# Fitting a nanobody to a DUF309 domain-containing protein

A largely helical surface that mixes hydrophobic, polar and charged side chains poses a chemical problem: a binder has to cover the greasy groups without stranding the polar ones away from water. The target here, an archaeal DUF309 domain-containing protein, offers such a site, and the binder is a nanobody of 116 residues. Every structure and binding outcome described below is computed rather than measured.

Target sequence: MTTPLPLNDVEMALLMVGISEFNNGRYWQAHEEWEDLWKRLKVDFPEPQYKALQGLIQCAALLYQYQKENPRGVSNMWSKLCEKMGRPGNLKFTYLWGIDVGHLLAKIESYFIAANNADWNLNCNLVQIHLSEELKVDGI

Starting nanobody: QVQLVESGGGLVRTGGSLRLSCAASGSVSSKSVFKWYRQAPGLQREWIATIINKEAILYASSVEGRFTGSRENEETVYLYLNNLEPEDTAVYYCEVILWPTVPAYWGQGTQVTVSS

A model of the two together, with the target as the first chain:
Amino acid sequence: MTTPLPLNDVEMALLMVGISEFNNGRYWQAHEEWEDLWKRLKVDFPEPQYKALQGLIQCAALLYQYQKENPRGVSNMWSKLCEKMGRPGNLKFTYLWGIDVGHLLAKIESYFIAANNADWNLNCNLVQIHLSEELKVDGI
Amino acid sequence: QVQLVESGGGLVRTGGSLRLSCAASGSVSSKSVFKWYRQAPGLQREWIATIINKEAILYASSVEGRFTGSRENEETVYLYLNNLEPEDTAVYYCEVILWPTVPAYWGQGTQVTVSS
């Protein structure tokens, strides 16, 4: 795995704004904030990295679909985010811009499994994203 | 732990101007992000601006060109409200999103009232 390119101040702020929306359960708004970030990154960043951001967007979309009790939406988002981020146990990035992707995907997988069992009782707000204050380098 | 205090609101005539201030206390840094919102009676809270640093500020289309944000330092941001209209009447709120744990803190708001 390679170390992702660092975000500049504007890019990091857009990431943080989306995380704040996500952590407050406003998954559609998080999705929209991160799409704005994605449009910026796809110009200058390596494809695996801006695709991993699409995976993060799809984590928010998955939880949105879970709240709507839409099993097809949940399954579609799980398939798409795994294409971009890898699967639990075989990730393309363990850390992305201070986000522990492994921890996030393990949590998101529980919602995918629950939706496949028609279990809509999980509290989505238990999925929280925190940035590492001390930067952790992916792969090492 | 962060406390936010908004100030600078008041009563102003149509076409007037105000400067709102947001002062944070506690563990705030240059990487923290400030946002301005407003809430008019009976309406949902509306995003107005995101203040990232001295040079990078994002605006809602409803206020772009009339409102200007600025970041004085790590702890203080402003919102300059120009060419005010009665529809701008609202309580204006400041939010700060901290680095790196990304908790968000809100102030109690400052009232802006625009008379005809």

Numbering runs sequentially along each chain, not by an antibody scheme. All replacements fall in the nanobody's binding loops, CDR1, CDR2 and CDR3, and each variant is built from, and compared with, the best design so far. The starting nanobody has no reliably predicted position on the target.

## L58W

In CDR2, L58 gives way to the much larger tryptophan. Its original contacts are unknown. With this replacement, the complex is predicted to be about as stable as before.

The variant cannot be placed reliably either, so nothing shows whether the added ring finds a partner. The starting design is kept.

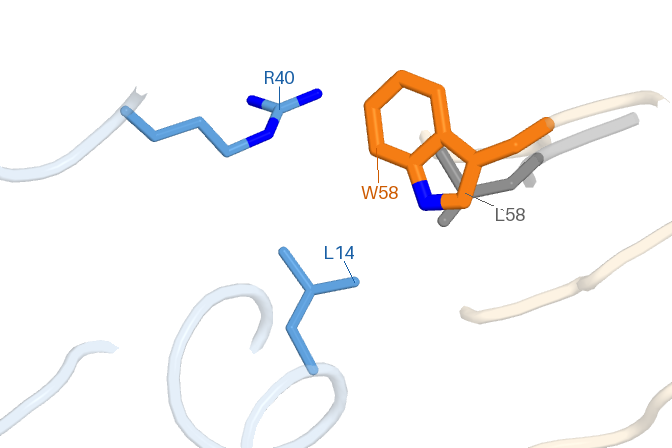
L58W is shown with target L14 and R40, with the old side chain in gray, the new one in orange and target residues in blue. Throughout, dashed lines are the polar contacts of just the one model drawn; the text goes by what most predictions agree on, which may be fewer bonds.

## V33Y/P100S

This variant puts tyrosine in place of V33 in CDR1 and serine in place of P100 in CDR3, neither of which has established contacts yet. Upon these replacements, the complex is expected to form less readily.

Its geometry remains uncertain. Extra bulk in one loop or extra flexibility in the other could be responsible, and both replacements are dropped.

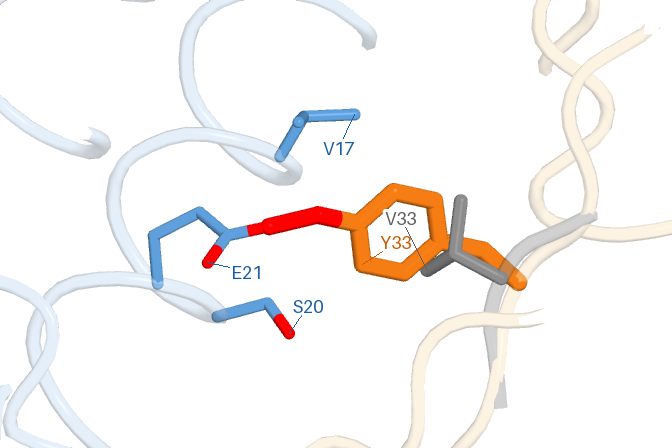
V33Y is shown with target V17, S20 and E21, with the old binder laid onto the new pose.

## V102A

V102 in CDR3, whose partners are likewise unknown, is trimmed to alanine. With V102A in place, the nanobody is predicted to bind the target better.

A defined complex now emerges. Binder A102 rests against target I19 and S20, and its backbone forms a hydrogen bond with S20. A plausible reading is that a lone methyl group lets the main chain approach the helix where a branched valine would hold it off. V102A is carried forward.

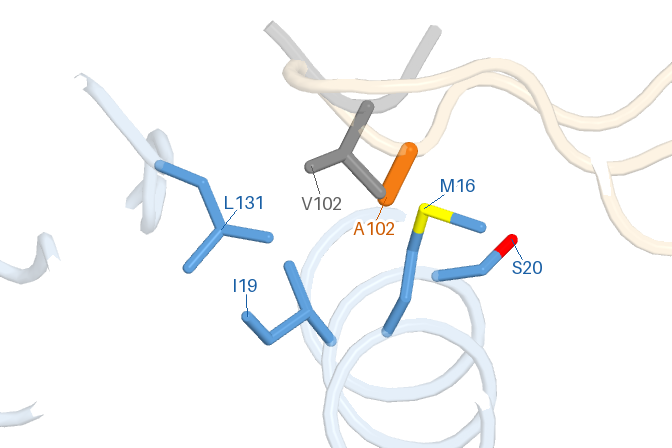
V102A is shown with target M16, I19, S20 and L131.

## L98Q/P100G

Two CDR3 residues change, L98 to glutamine and P100 to glycine. The leucine grazes target M16, while the proline lies against target L131 and shares a main-chain hydrogen bond with it. The variant is predicted to bind far less avidly than the best design so far.

The nanobody loses its defined placement. Glycine may loosen a loop that proline holds in shape, and glutamine may suit the nearby methionine poorly, but their effects cannot be separated. Neither is kept.

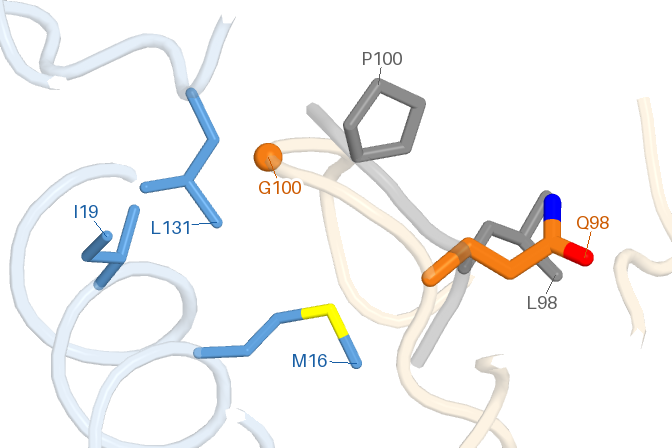
L98Q/P100G is shown with target M16, I19 and L131, with the variant laid onto the earlier design's pose.

## I57V/A104N

In CDR2, I57, which has no persistent partner on the target, shortens to valine. In CDR3, A104, which brushes target S20, becomes asparagine. Together these replacements boost predicted affinity.

Binder N104 forms a hydrogen bond with target N24, while V57 still makes no lasting contact. Amides can both donate and accept hydrogen bonds, which makes two asparagines natural partners. That bond is a possible explanation, although a contribution from V57 cannot be excluded. Both replacements join V102A in the best design so far.

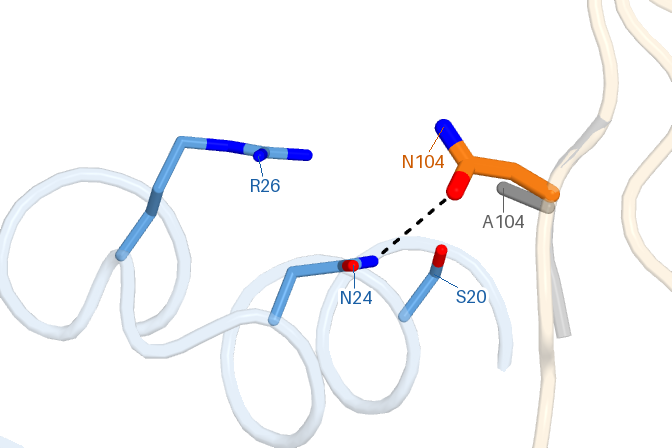
A104N is shown with target S20, N24 and R26.

## P100T

Threonine replaces P100, the CDR3 residue that meets target L131 through both packing and a backbone hydrogen bond. With P100T in place, predicted binding falls sharply, and the variant is set aside.

No dependable arrangement of the complex remains. Because this replacement comes alone, the loss belongs to position 100. Proline's ring restricts the backbone, and it probably holds CDR3 in a shape that pairs with the target's loop.

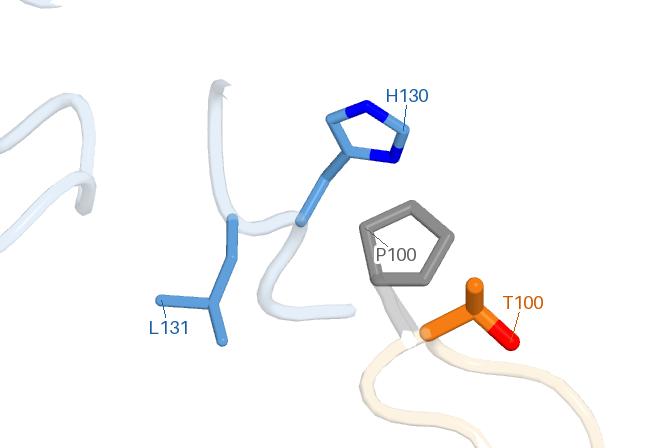
P100T is shown with target H130 and L131, with the variant laid onto the earlier design's pose.

## L58W/I97V

Tryptophan again replaces L58 in CDR2, now alongside valine for I97 in CDR3. L58 lightly contacts target L14 and R40, and I97 sits against target M16, V17 and S20. If the nanobody acquires both, the modelled complex is far less stable.

Binder W58 leans on target V10, while V97 keeps M16 and S20 but loses V17. Elsewhere, binder V33 gains target V17, binder A102 gains target M16, and binder T101 parts from target H130. The shorter valine may fill its space poorly, or the tryptophan, harmless in the starting design, may disturb this more settled interface. New contacts alone do not guarantee a better fit, and the pair is dropped.

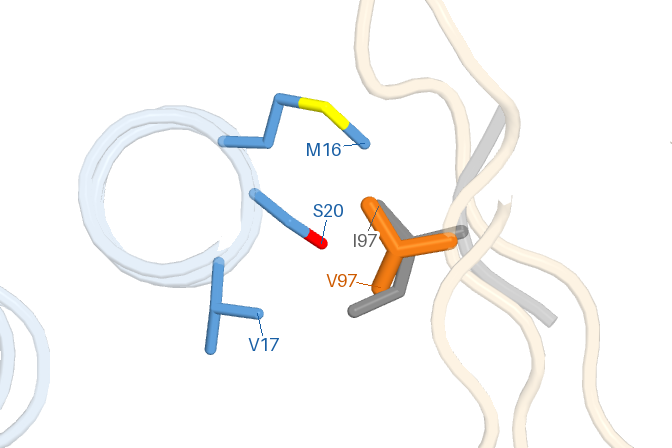
I97V is shown with target M16, V17 and S20.

## I97H

Here I97 changes alone, offering histidine to the patch formed by target M16, V17 and S20. Upon this CDR3 replacement, the complex is predicted to form far less readily.

The nanobody can no longer be located with confidence. A flat, polar imidazole is probably a poor substitute for a branched hydrocarbon against methionine and valine, since burying its nitrogens without partners is costly. Isoleucine stays.

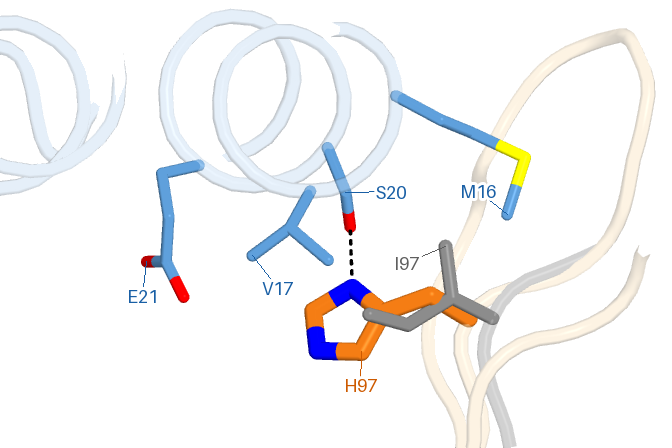
I97H is shown with target M16, V17, S20 and E21.

## A56W

A56 in CDR2, which only just reaches target V10, grows into tryptophan. With A56W in place, the nanobody is expected to bind worse.

Binder W56 does make fuller contact with V10, so the contacts do not explain the loss. The large ring may be awkward to accommodate in this loop. Alanine is retained.

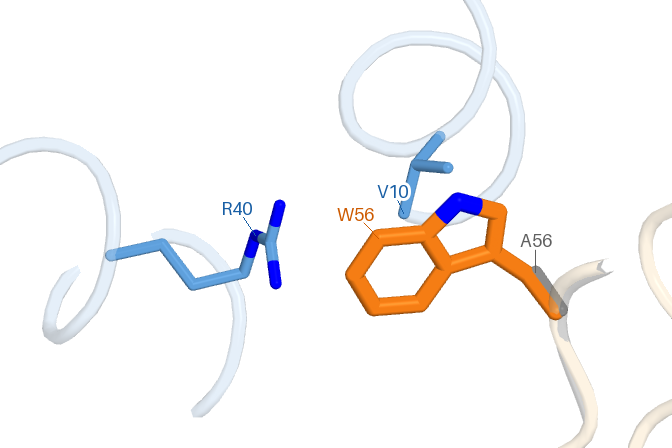
A56W is shown with target V10 and R40, with the old binder laid onto the new pose.

## L58R/P100T

Arginine replaces L58 in CDR2, which skims target L14 and R40, and threonine replaces P100, the CDR3 partner of target L131. By prediction, this variant should bind far less avidly than the best design so far.

Its position on the target becomes uncertain. P100T causes a large loss on its own and could account for this one. Repulsion between binder R58 and target R40 is conceivable but not demonstrated. Neither replacement is kept.

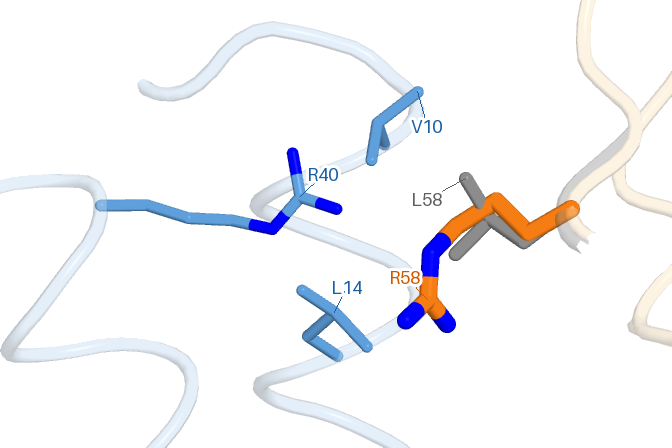
L58R is shown with target V10, L14 and R40, with the variant laid onto the earlier design's pose.

## K35E

K35 in CDR1 lies against target V17, and glutamate reverses its charge. The replacement compromises predicted affinity.

Binder E35 still contacts V17, so lost packing is not the evident cause. Charge is a likelier one: the site includes the acidic target residue E33, which would favor a nearby lysine over another carboxylate. Lysine stays.

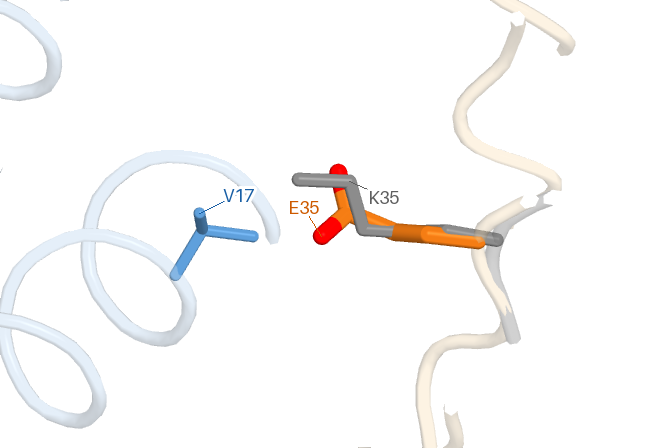
K35E is shown with target V17.

## P100E

Glutamate takes the place of P100 in CDR3, where the proline nestles against target L131 and bonds to its backbone. With P100E in place, computed binding falls steeply.

Once more there is no well-defined complex. A long, charged side chain fares as poorly as the short, neutral threonine, which suggests that the common problem is the missing proline ring. P100 is retained.

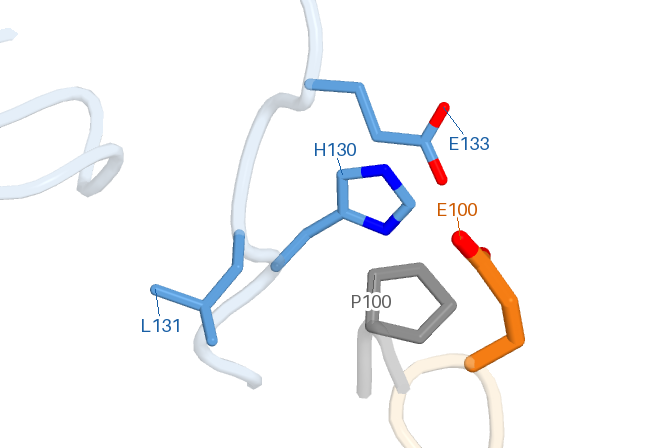
P100E is shown with target H130, L131 and E133, with the variant laid onto the earlier design's pose.

## I97M/T101A

Within CDR3, methionine replaces I97, which covers target M16, V17 and S20, and alanine replaces T101, which contacts target H130. Given both replacements, the complex is predicted to be far less stable.

The structure is too uncertain to assign new contacts. Methionine is hydrophobic but unbranched and flexible, so the result agrees with the valine and histidine variants in suggesting a need for isoleucine's particular shape. T101A may also contribute, and both are discarded.

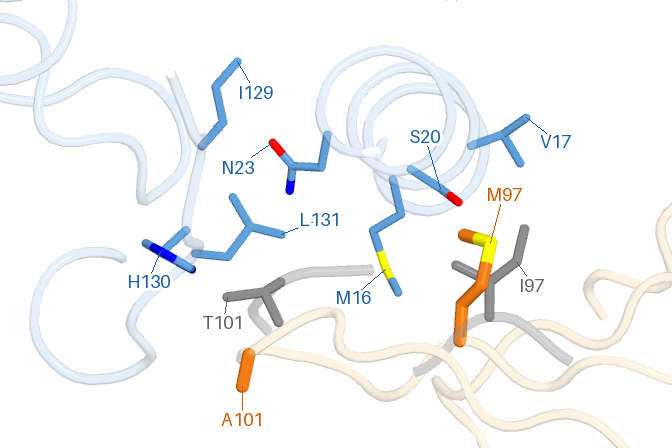
I97M/T101A is shown with target M16, V17, S20, N23, I129, H130 and L131.

## N53G/L58F

In CDR2, glycine replaces N53, a hydrogen-bond partner of target D9, and phenylalanine replaces L58, which lightly meets target L14 and R40. Upon these changes, the modelled complex forms less readily.

Binder G53 loses hold of D9, while F58 settles against target V10 and R40. Binder V33 gains target V17 and binder T101 loses target H130, as also happens with L58W/I97V. The added aromatic packing may fail to repay the lost hydrogen bond, or may itself disturb the fit. The pair is not adopted.

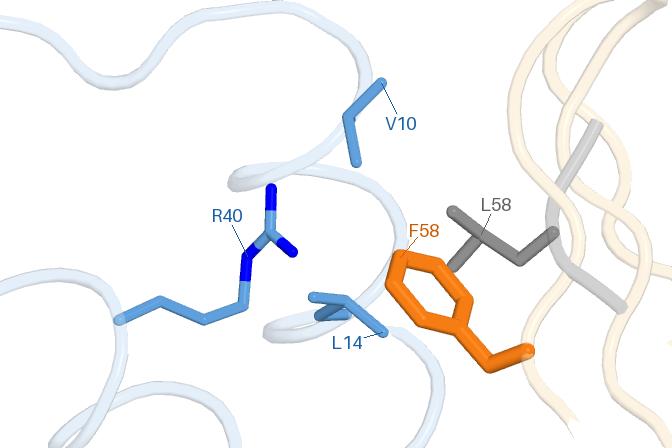
L58F is shown with target V10, L14 and R40.

## P103Q

P103, a CDR3 proline with no sustained contact to the target, becomes glutamine. With P103Q in place, the nanobody is predicted to bind far better.

Binder Q103 finds no regular partner either, and binder T101 loses its contact with target H130, so the contacts do not explain the gain. Position 103 does lie between A102 and N104, which both form hydrogen bonds with the target. Releasing proline's constraint may let those neighbors sit with less strain. P103Q is carried forward.

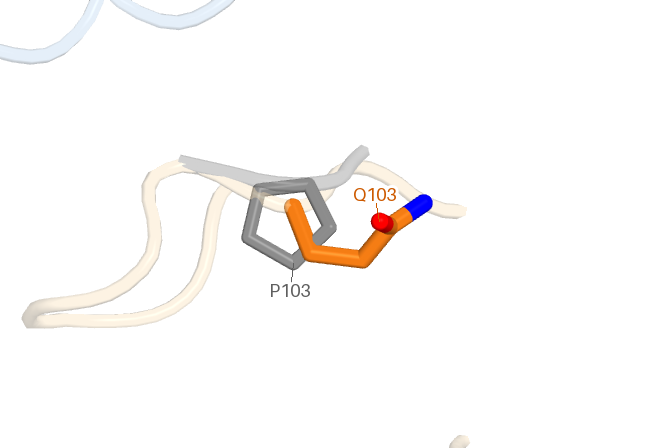
P103Q is shown with no target residue close enough to be drawn.

## S29Y/I52A

S29 in CDR1, which does not consistently reach the target, becomes tyrosine. I52 in CDR2, which presses against target V10 and A13, becomes alanine. This variant is expected to bind far less avidly than the best design so far.

Binder Y29 gains no stable contact, and A52 only grazes target D9, V10 and A13. The nanobody moves on the helix, and its I97 loses target M16. Removing a hydrophobic support at position 52 is a likely cause, although the tyrosine's effect is not tested separately. Both are rejected.

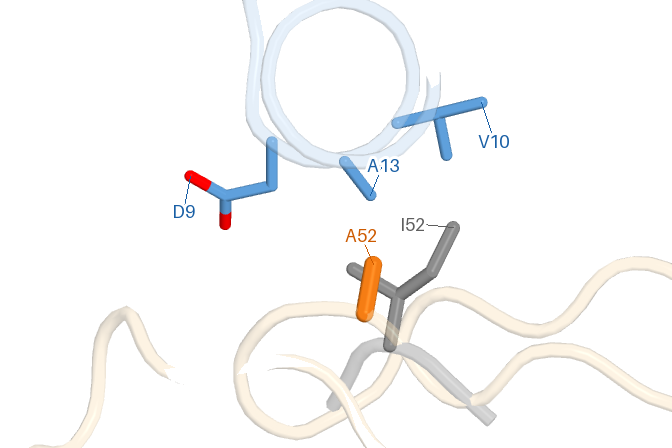
I52A is shown with target D9, V10 and A13.

## S32L

S32 in CDR1 makes glancing contact with target M16, and leucine puts a larger, hydrophobic group there. The replacement severely compromises predicted affinity.

The variant has no trustworthy placement, so contacts offer no explanation. Leucine suits methionine chemically, but there may be too little room for it, or the serine may help shape its own loop. Serine stays.

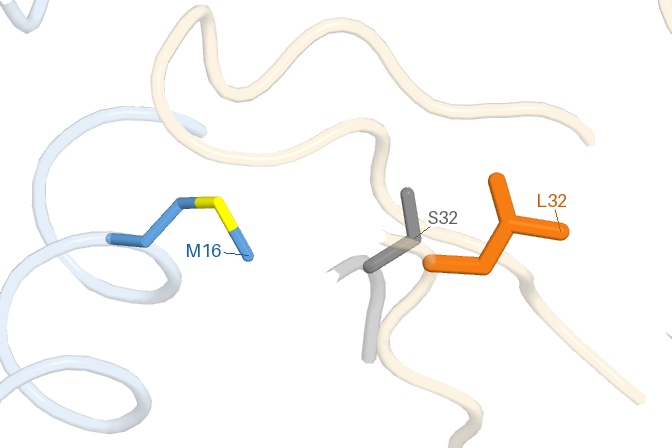
S32L is shown with target M16, with the variant laid onto the earlier design's pose.

## I57V/V102A/P103Q/A104N

The best design overall carries these four replacements. It is predicted to bind far better than the starting nanobody, and its interface is modelled with confidence.

Final nanobody: QVQLVESGGGLVRTGGSLRLSCAASGSVSSKSVFKWYRQAPGLQREWIATIINKEAVLYASSVEGRFTGSRENEETVYLYLNNLEPEDTAVYYCEVILWPTAQNYWGQGTQVTVSS

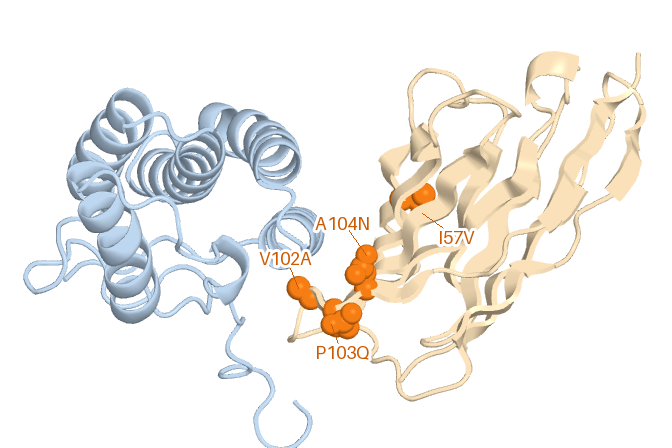
The whole final complex is shown with the target in pale blue, the binder in pale orange and the side chains that differ from the start as orange spheres.

## What this target wants from a binder

The predictions favor medium-sized aliphatic side chains along the target's helix. Binder I52 covers target V10 and A13, binder V33 covers A13 and M16, and binder I97 covers M16, V17 and S20. The large aromatic contact comes from binder W99, which is never varied and spans target M12, M16, L131 and E133.

Polar partners complete this hydrophobic core. Binder N53 and N104 form hydrogen bonds with target D9 and N24, respectively. A positive side chain is favored at position 35, where the final design's lysine rests on target V17 and forms a salt bridge with target E33.

In CDR3, the predictions favor proline at 100, against target L131 and E133, a small alanine at 102, whose backbone reaches target S20, and glutamine over proline at 103. Two prolines in one loop can thus have opposite effects, and a residue need not touch the target to matter.

The predictions argue against replacing binder P100 or I97, making position 35 acidic, or adding bulk at 32 or 56. Less directly, because the evidence comes from paired replacements, they also disfavor shrinking 52 or 53 and enlarging 33, and no variant with a larger residue at 58 brings a gain. On this site, predicted binding appears to depend more on close fit and loop shape than on bigger side chains.